# Design review: an antibody Fv against a BadM/Rrf2 family regulator

The target is a BadM/Rrf2 family transcriptional regulator from Actinomycetes.

Target sequence: MHITARTDYALRAVLALAAADPATVTASALAAGEGMPLSFLKTILGELRGADLIVTQRGPERGYRLTRPATDISVGEVIRTVDGSLTDIRGEPAANASYEGTATHLRQVWMAADTAVQNIVDQVTLADVVTGNLPPHVRDLTG

Starting Fv: VH: QVQLQESGAEVMKPGASVKISCKATGYDFTKYTMEWMKQRPGGGLEYIGEIFPFFGKGYYNEKFKGKATFTADTSSNTAYMQLSSLTSEDSAVYYCARGKRLLDYWGQGTTLTVSS VL: DIELTQSPATLSVTPGDSVSLSCRASQSVLKGFHWYQQKSHEPPRLLIKYADRLESGIPSRFSGSGSGTDFTLSINSVETEDFGMYFCGQGFGDLITFGGGTKLEIK

The site combines a small patch from Arg68 to Asp72 with a longer stretch from Thr115 to Leu141, mostly helical apart from a loop around Asn133. In the starting design, the Fv's heavy chain covers the surface around target Asn119, Gln123, His137 and Asp140. The light chain covers the small patch and reaches target Thr131, Asn133 and Arg139.

Binder residues are labelled heavy or light, and numbering is sequential along each chain. All structures and mutation effects described here are computed predictions, not measurements. Each variant is built on the best design so far, called the baseline, and compared with it.

## Light CDR-L2 at target Thr71 and Asp72

Light Tyr50→Pro, applied to the starting design, yields a far looser predicted binder. The tyrosine lies against target Thr71 and Asp72 and hydrogen-bonds to Asp72. The variant cannot be placed reliably on the target, so its contacts are unknown. Proline has no hydrogen-bond donor and restricts the backbone, either of which could account for the loss.

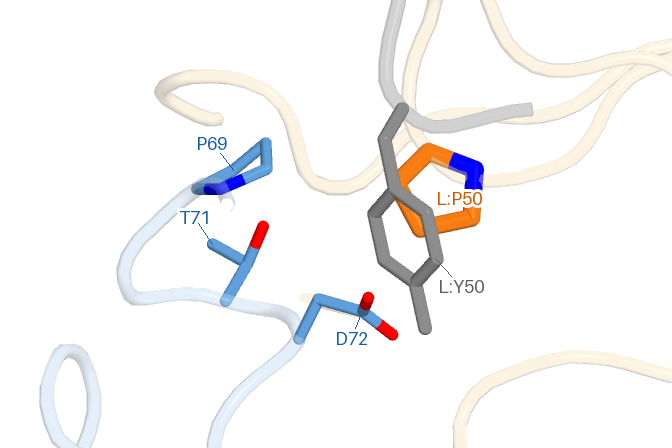
Light Tyr50→Pro, with the old side chain in gray, the new one in orange, and target Pro69, Thr71 and Asp72 in blue. Only one of the repeated predictions is pictured each time, with dashes for its possible hydrogen bonds; only those that persist from model to model count as bonds in the text.

Following light Tyr50→Lys, predicted binding is sharply reduced. A positive charge might seem a good partner for target Asp72, but no dependable binding geometry emerges. A flexible lysine probably cannot replace the flat ring that rests on Thr71 and Asp72. The starting design remains the baseline.

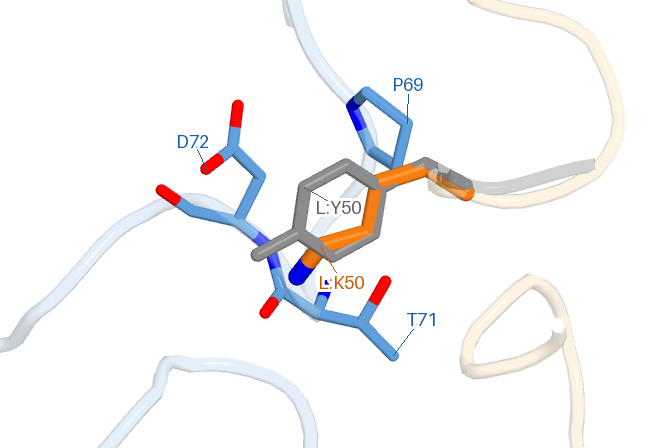
Light Tyr50→Lys, overlaid on the earlier design's pose, beside target Pro69, Thr71 and Asp72.

Light Tyr50→His within CDR-L2 favors binding in the prediction. Histidine keeps the packing against target Thr71 and Asp72 and hydrogen-bonds to both, where tyrosine bonds only to Asp72. Nearby, light Lys31 gains a backbone hydrogen bond to Thr71, while light Leu30 loses its contact with that residue. A compact ring with two nitrogens appears to suit this polar patch. Light His50 is carried forward in the new baseline.

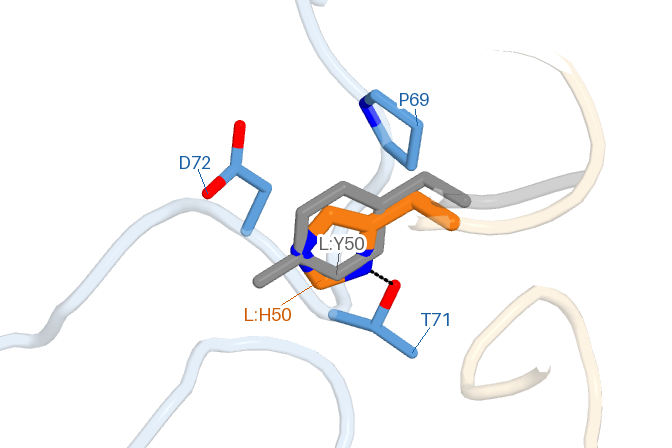
Light Tyr50→His beside target Pro69, Thr71 and Asp72.

## Heavy CDR-H2 and the target helices

As long as heavy Phe55→Arg is included, the binder is expected to fall far short of the baseline. The phenylalanine sits against target His137 and Leu141, whereas the arginine variant has no trustworthy placement. The likely difficulty is a charged group on a partly nonpolar surface that offers little in return for stripping away its water.

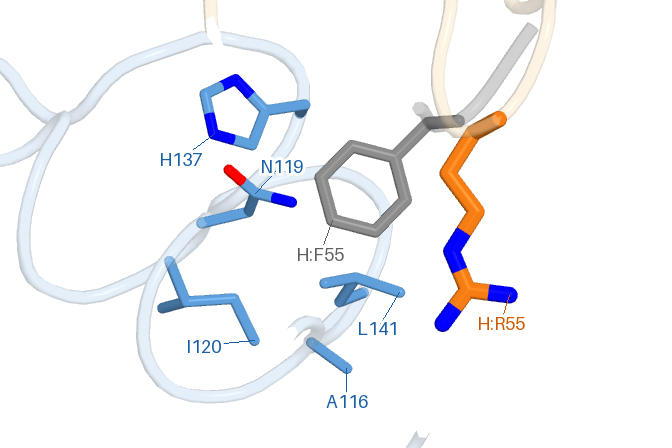
Heavy Phe55→Arg, overlaid on the earlier design's pose, with target Ala116, Asn119, Ile120, His137 and Leu141.

Modelled binding under heavy Tyr59→Lys is severely impaired. Tyrosine spans target Pro136, His137 and Asp140 and hydrogen-bonds to Asp140. Lysine keeps only the Pro136 contact and forms no salt bridge with the aspartate. Elsewhere, heavy Lys100 loses its contact with target Gln123, and light Arg53 is no longer close to the like-charged target Arg68. Any relief from that repulsion seems too small to offset the missing ring and hydroxyl, and the tyrosine stays.

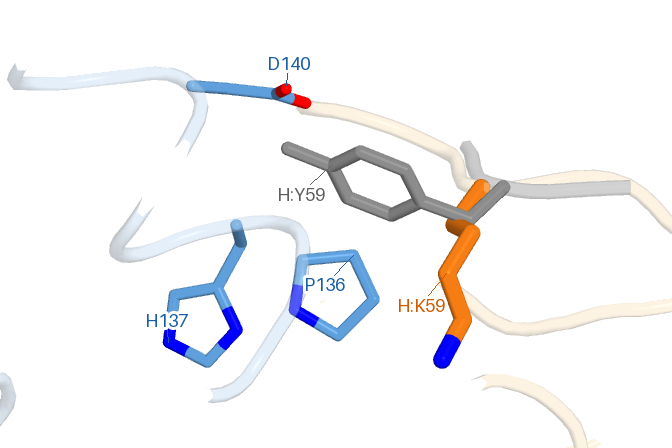
Heavy Tyr59→Lys with target Pro136, His137 and Asp140.

Heavy Phe55→Leu yields a binder predicted to be roughly equivalent to the baseline. Leucine retains target His137 and trades Leu141 for Ile120. Hydrogen bonds appear from heavy Lys31 to target Asn119 and from heavy Glu50 to His137, and light Leu30 returns to target Thr71. Against that, heavy Phe54 loses target Thr115 and heavy Lys100 loses target Gln123. A sizeable aliphatic side chain can apparently stand in for the ring, but with no clear gain the baseline keeps heavy Phe55.

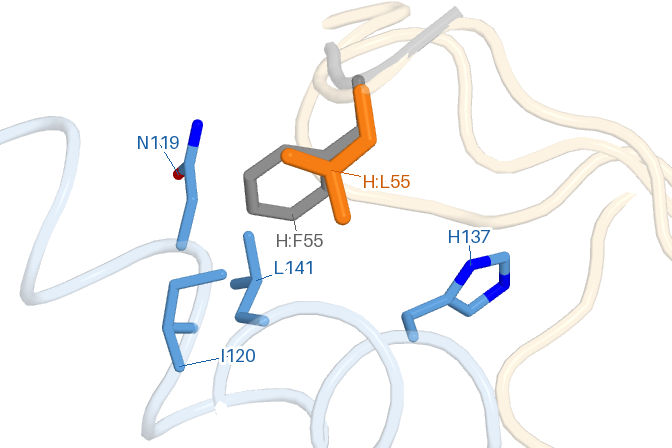
Heavy Phe55→Leu with target Asn119, Ile120, His137 and Leu141.

Following heavy Phe54→Asn/light Asp94→Asn, computed binding is greatly reduced. Heavy Phe54 covers target Thr115, Ala116 and Asn119, while asparagine only grazes Thr115 and Asn119. At light position 94, the salt bridge to target Arg139 becomes a hydrogen bond. Light Leu30 also replaces light His50 in packing against target Thr71. Lost nonpolar coverage and lost charge pairing are both plausible costs, and this variant cannot separate them. Neither mutation is kept.

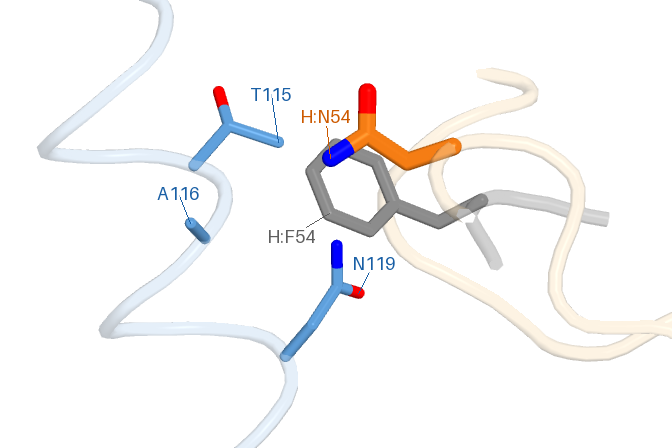
Heavy Phe54→Asn with target Thr115, Ala116 and Asn119.

Heavy Phe52→Asp/heavy Tyr59→Pro within CDR-H2 strongly disfavors predicted binding. In the baseline, heavy Phe52 rests on target Asn119, Gln123 and His137, and heavy Tyr59 on target Pro136, His137 and Asp140. The variant's placement is too uncertain to read contacts from. It removes two rings, adds a charge and may distort the backbone, so the blame cannot be assigned to either mutation alone. Both are dropped.

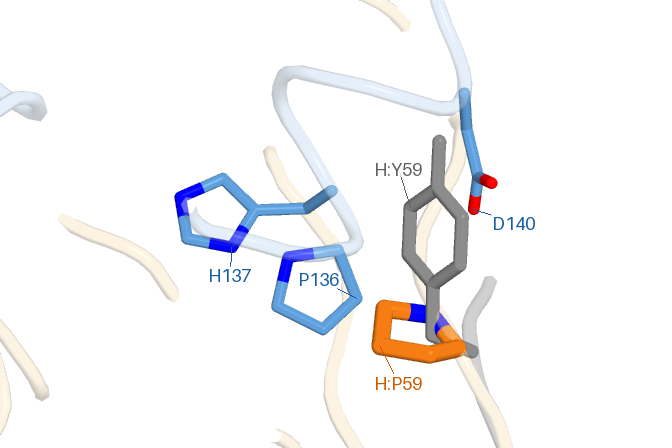
Heavy Tyr59→Pro with target Pro136, His137 and Asp140.

With heavy Phe54→Leu included, the binder is predicted to underperform the baseline by a wide margin. No reliable complex shows what becomes of the contacts with target Thr115, Ala116 and Asn119. Leucine is tolerated next door at heavy position 55, but hydrophobicity alone seems insufficient here. This helix face may need the broad surface of an aromatic ring.

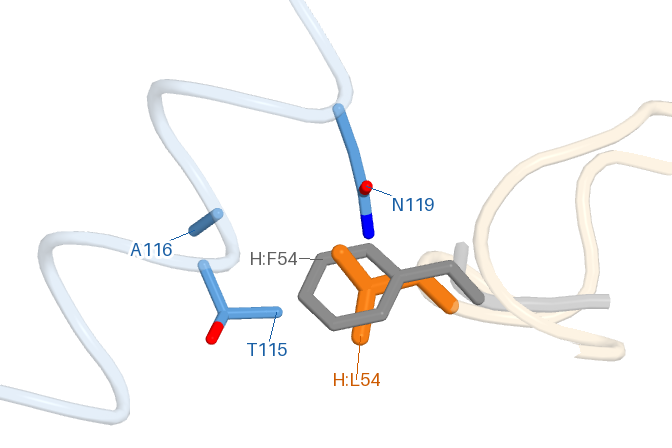
Heavy Phe54→Leu with target Thr115, Ala116 and Asn119.

## Heavy CDR-H1, CDR-H2 and the light-chain loops

Predicted binding under heavy Lys31→Ser/light His50→Tyr is greatly impaired. Serine preserves the backbone hydrogen bond to target Gln123. The restored tyrosine contacts target Thr71 and Asp72 but hydrogen-bonds only to Asp72, and light Leu30 regains Thr71. Undoing the favorable histidine mutation probably explains part of the drop. Shortening heavy Lys31 may add to it, although the contacts do not show how. The baseline is unchanged.

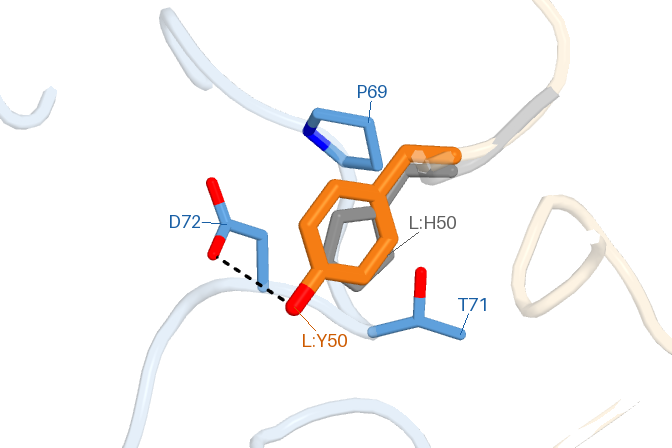
Light His50→Tyr beside target Pro69, Thr71 and Asp72.

Heavy Phe55→Val, applied to the baseline, yields a looser predicted binder. Valine only brushes target His137 and does not reach Leu141. Heavy Phe54 loses target Thr115 and heavy Lys100 loses target Gln123, as with leucine at this position, but here no new contacts compensate. Valine is presumably too short for the gap, and phenylalanine stays.

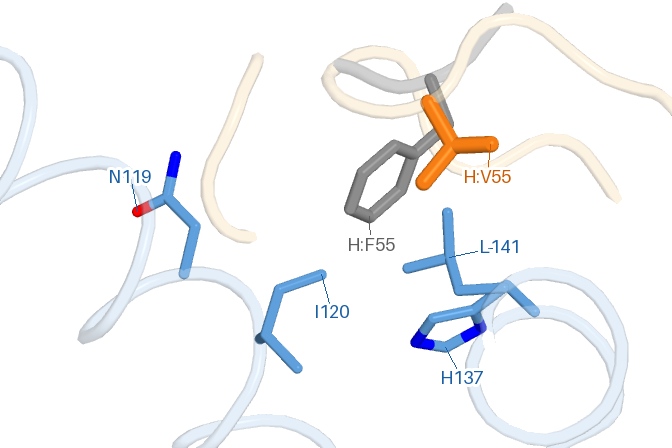
Heavy Phe55→Val with target Asn119, Ile120, His137 and Leu141.

Following heavy Thr33→Arg/light Gly93→Asn, modelled binding is enhanced. Heavy Thr33 has no consistent contact with the target, whereas the longer arginine hydrogen-bonds to target Gln123. Light Gly93 merely skims target Asn133, and the new asparagine packs against it. Heavy Arg101 also gains a hydrogen bond to the Asn133 backbone, and light Asp94 gains contact with target Pro136. Both mutations put polar side chains at underused positions, so either or both may be responsible. They enter the baseline together.

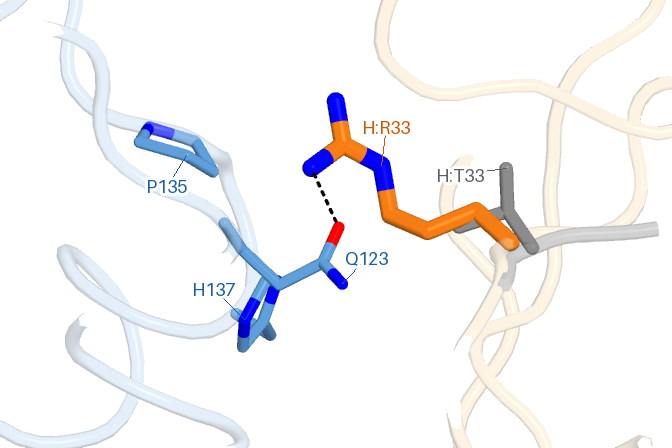
Heavy Thr33→Arg with target Gln123, Pro135 and His137.

## Heavy CDR-H2 around target Asn119

Heavy Phe54→Trp within CDR-H2 favors predicted binding. Tryptophan keeps the packing on target Ala116 and Asn119 but gives up Thr115. The new contacts come from other residues: heavy Thr30 makes a backbone hydrogen bond to Asn119, heavy Lys31 hydrogen-bonds to target Gln118, and heavy Phe55 reaches target Asp140. The larger ring may help seat both heavy-chain loops, consistent with the aromatic preference suggested by the leucine and asparagine variants. Heavy Trp54 is carried forward.

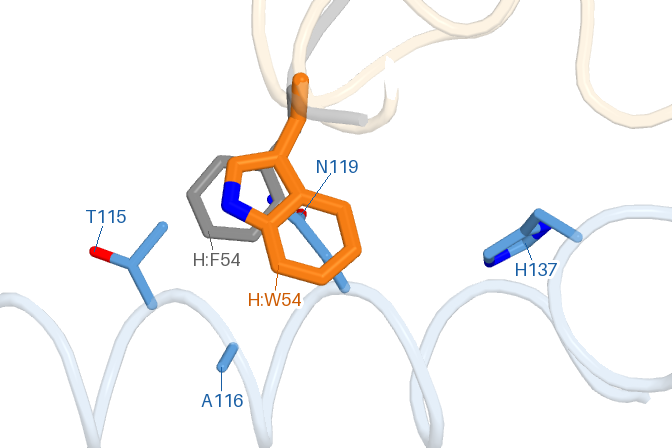
Heavy Phe54→Trp with target Thr115, Ala116, Asn119 and His137.

As long as heavy Phe52→Leu is included, the binder is expected to underperform the baseline. Phenylalanine bridges target Asn119, Gln123 and His137, while leucine holds only His137. The backbone hydrogen bond from heavy Thr30 to Asn119 also disappears. The ring's breadth seems necessary to engage both helices at once, so the mutation is not kept.

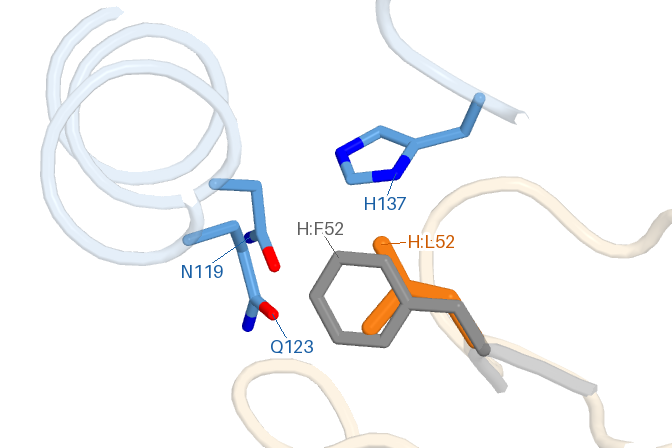
Heavy Phe52→Leu with target Asn119, Gln123 and His137.

## The interface as a whole

The best design carries heavy Thr33→Arg/heavy Phe54→Trp/light Tyr50→His/light Gly93→Asn. It is predicted to bind far better than the starting Fv, and its interface is modelled with confidence.

Final Fv: VH: QVQLQESGAEVMKPGASVKISCKATGYDFTKYRMEWMKQRPGGGLEYIGEIFPWFGKGYYNEKFKGKATFTADTSSNTAYMQLSSLTSEDSAVYYCARGKRLLDYWGQGTTLTVSS VL: DIELTQSPATLSVTPGDSVSLSCRASQSVLKGFHWYQQKSHEPPRLLIKHADRLESGIPSRFSGSGSGTDFTLSINSVETEDFGMYFCGQGFNDLITFGGGTKLEIK

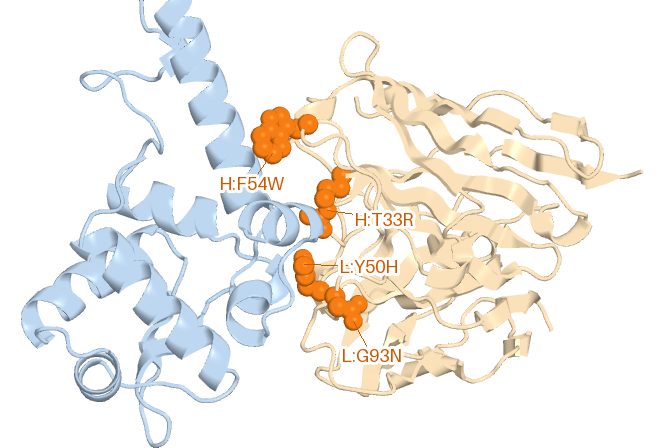
The whole final complex, with the target in pale blue, the binder in pale orange and the side chains that differ from the start as orange spheres.

The predictions favor an aromatic heavy CDR-H2 laid across the target helices. That means phenylalanine at heavy 52 to span target Asn119, Gln123 and His137, a large ring at heavy 54 over Ala116 and Asn119, with tryptophan the best tried, and tyrosine at heavy 59 to combine packing with a hydrogen bond to Asp140. Heavy 55 needs a nonpolar side chain with enough reach, either phenylalanine or leucine.

Around this core, the predictions favor polar contacts: light His50 at target Thr71 and Asp72, and the pair of heavy Arg33 and light Asn93 at target Gln123 and Asn133. The best design also has salt bridges from heavy Lys57 to target Asp140, heavy Arg101 to target Asp128, light Arg53 to target Asp72 and light Asp94 to target Arg139, though none is tested on its own.

The changes to avoid, on these predictions, are swapping an interface ring for a charged side chain or proline, even beside a target aspartate, shrinking heavy 52 or 54 to leucine, and shortening heavy 55 to valine.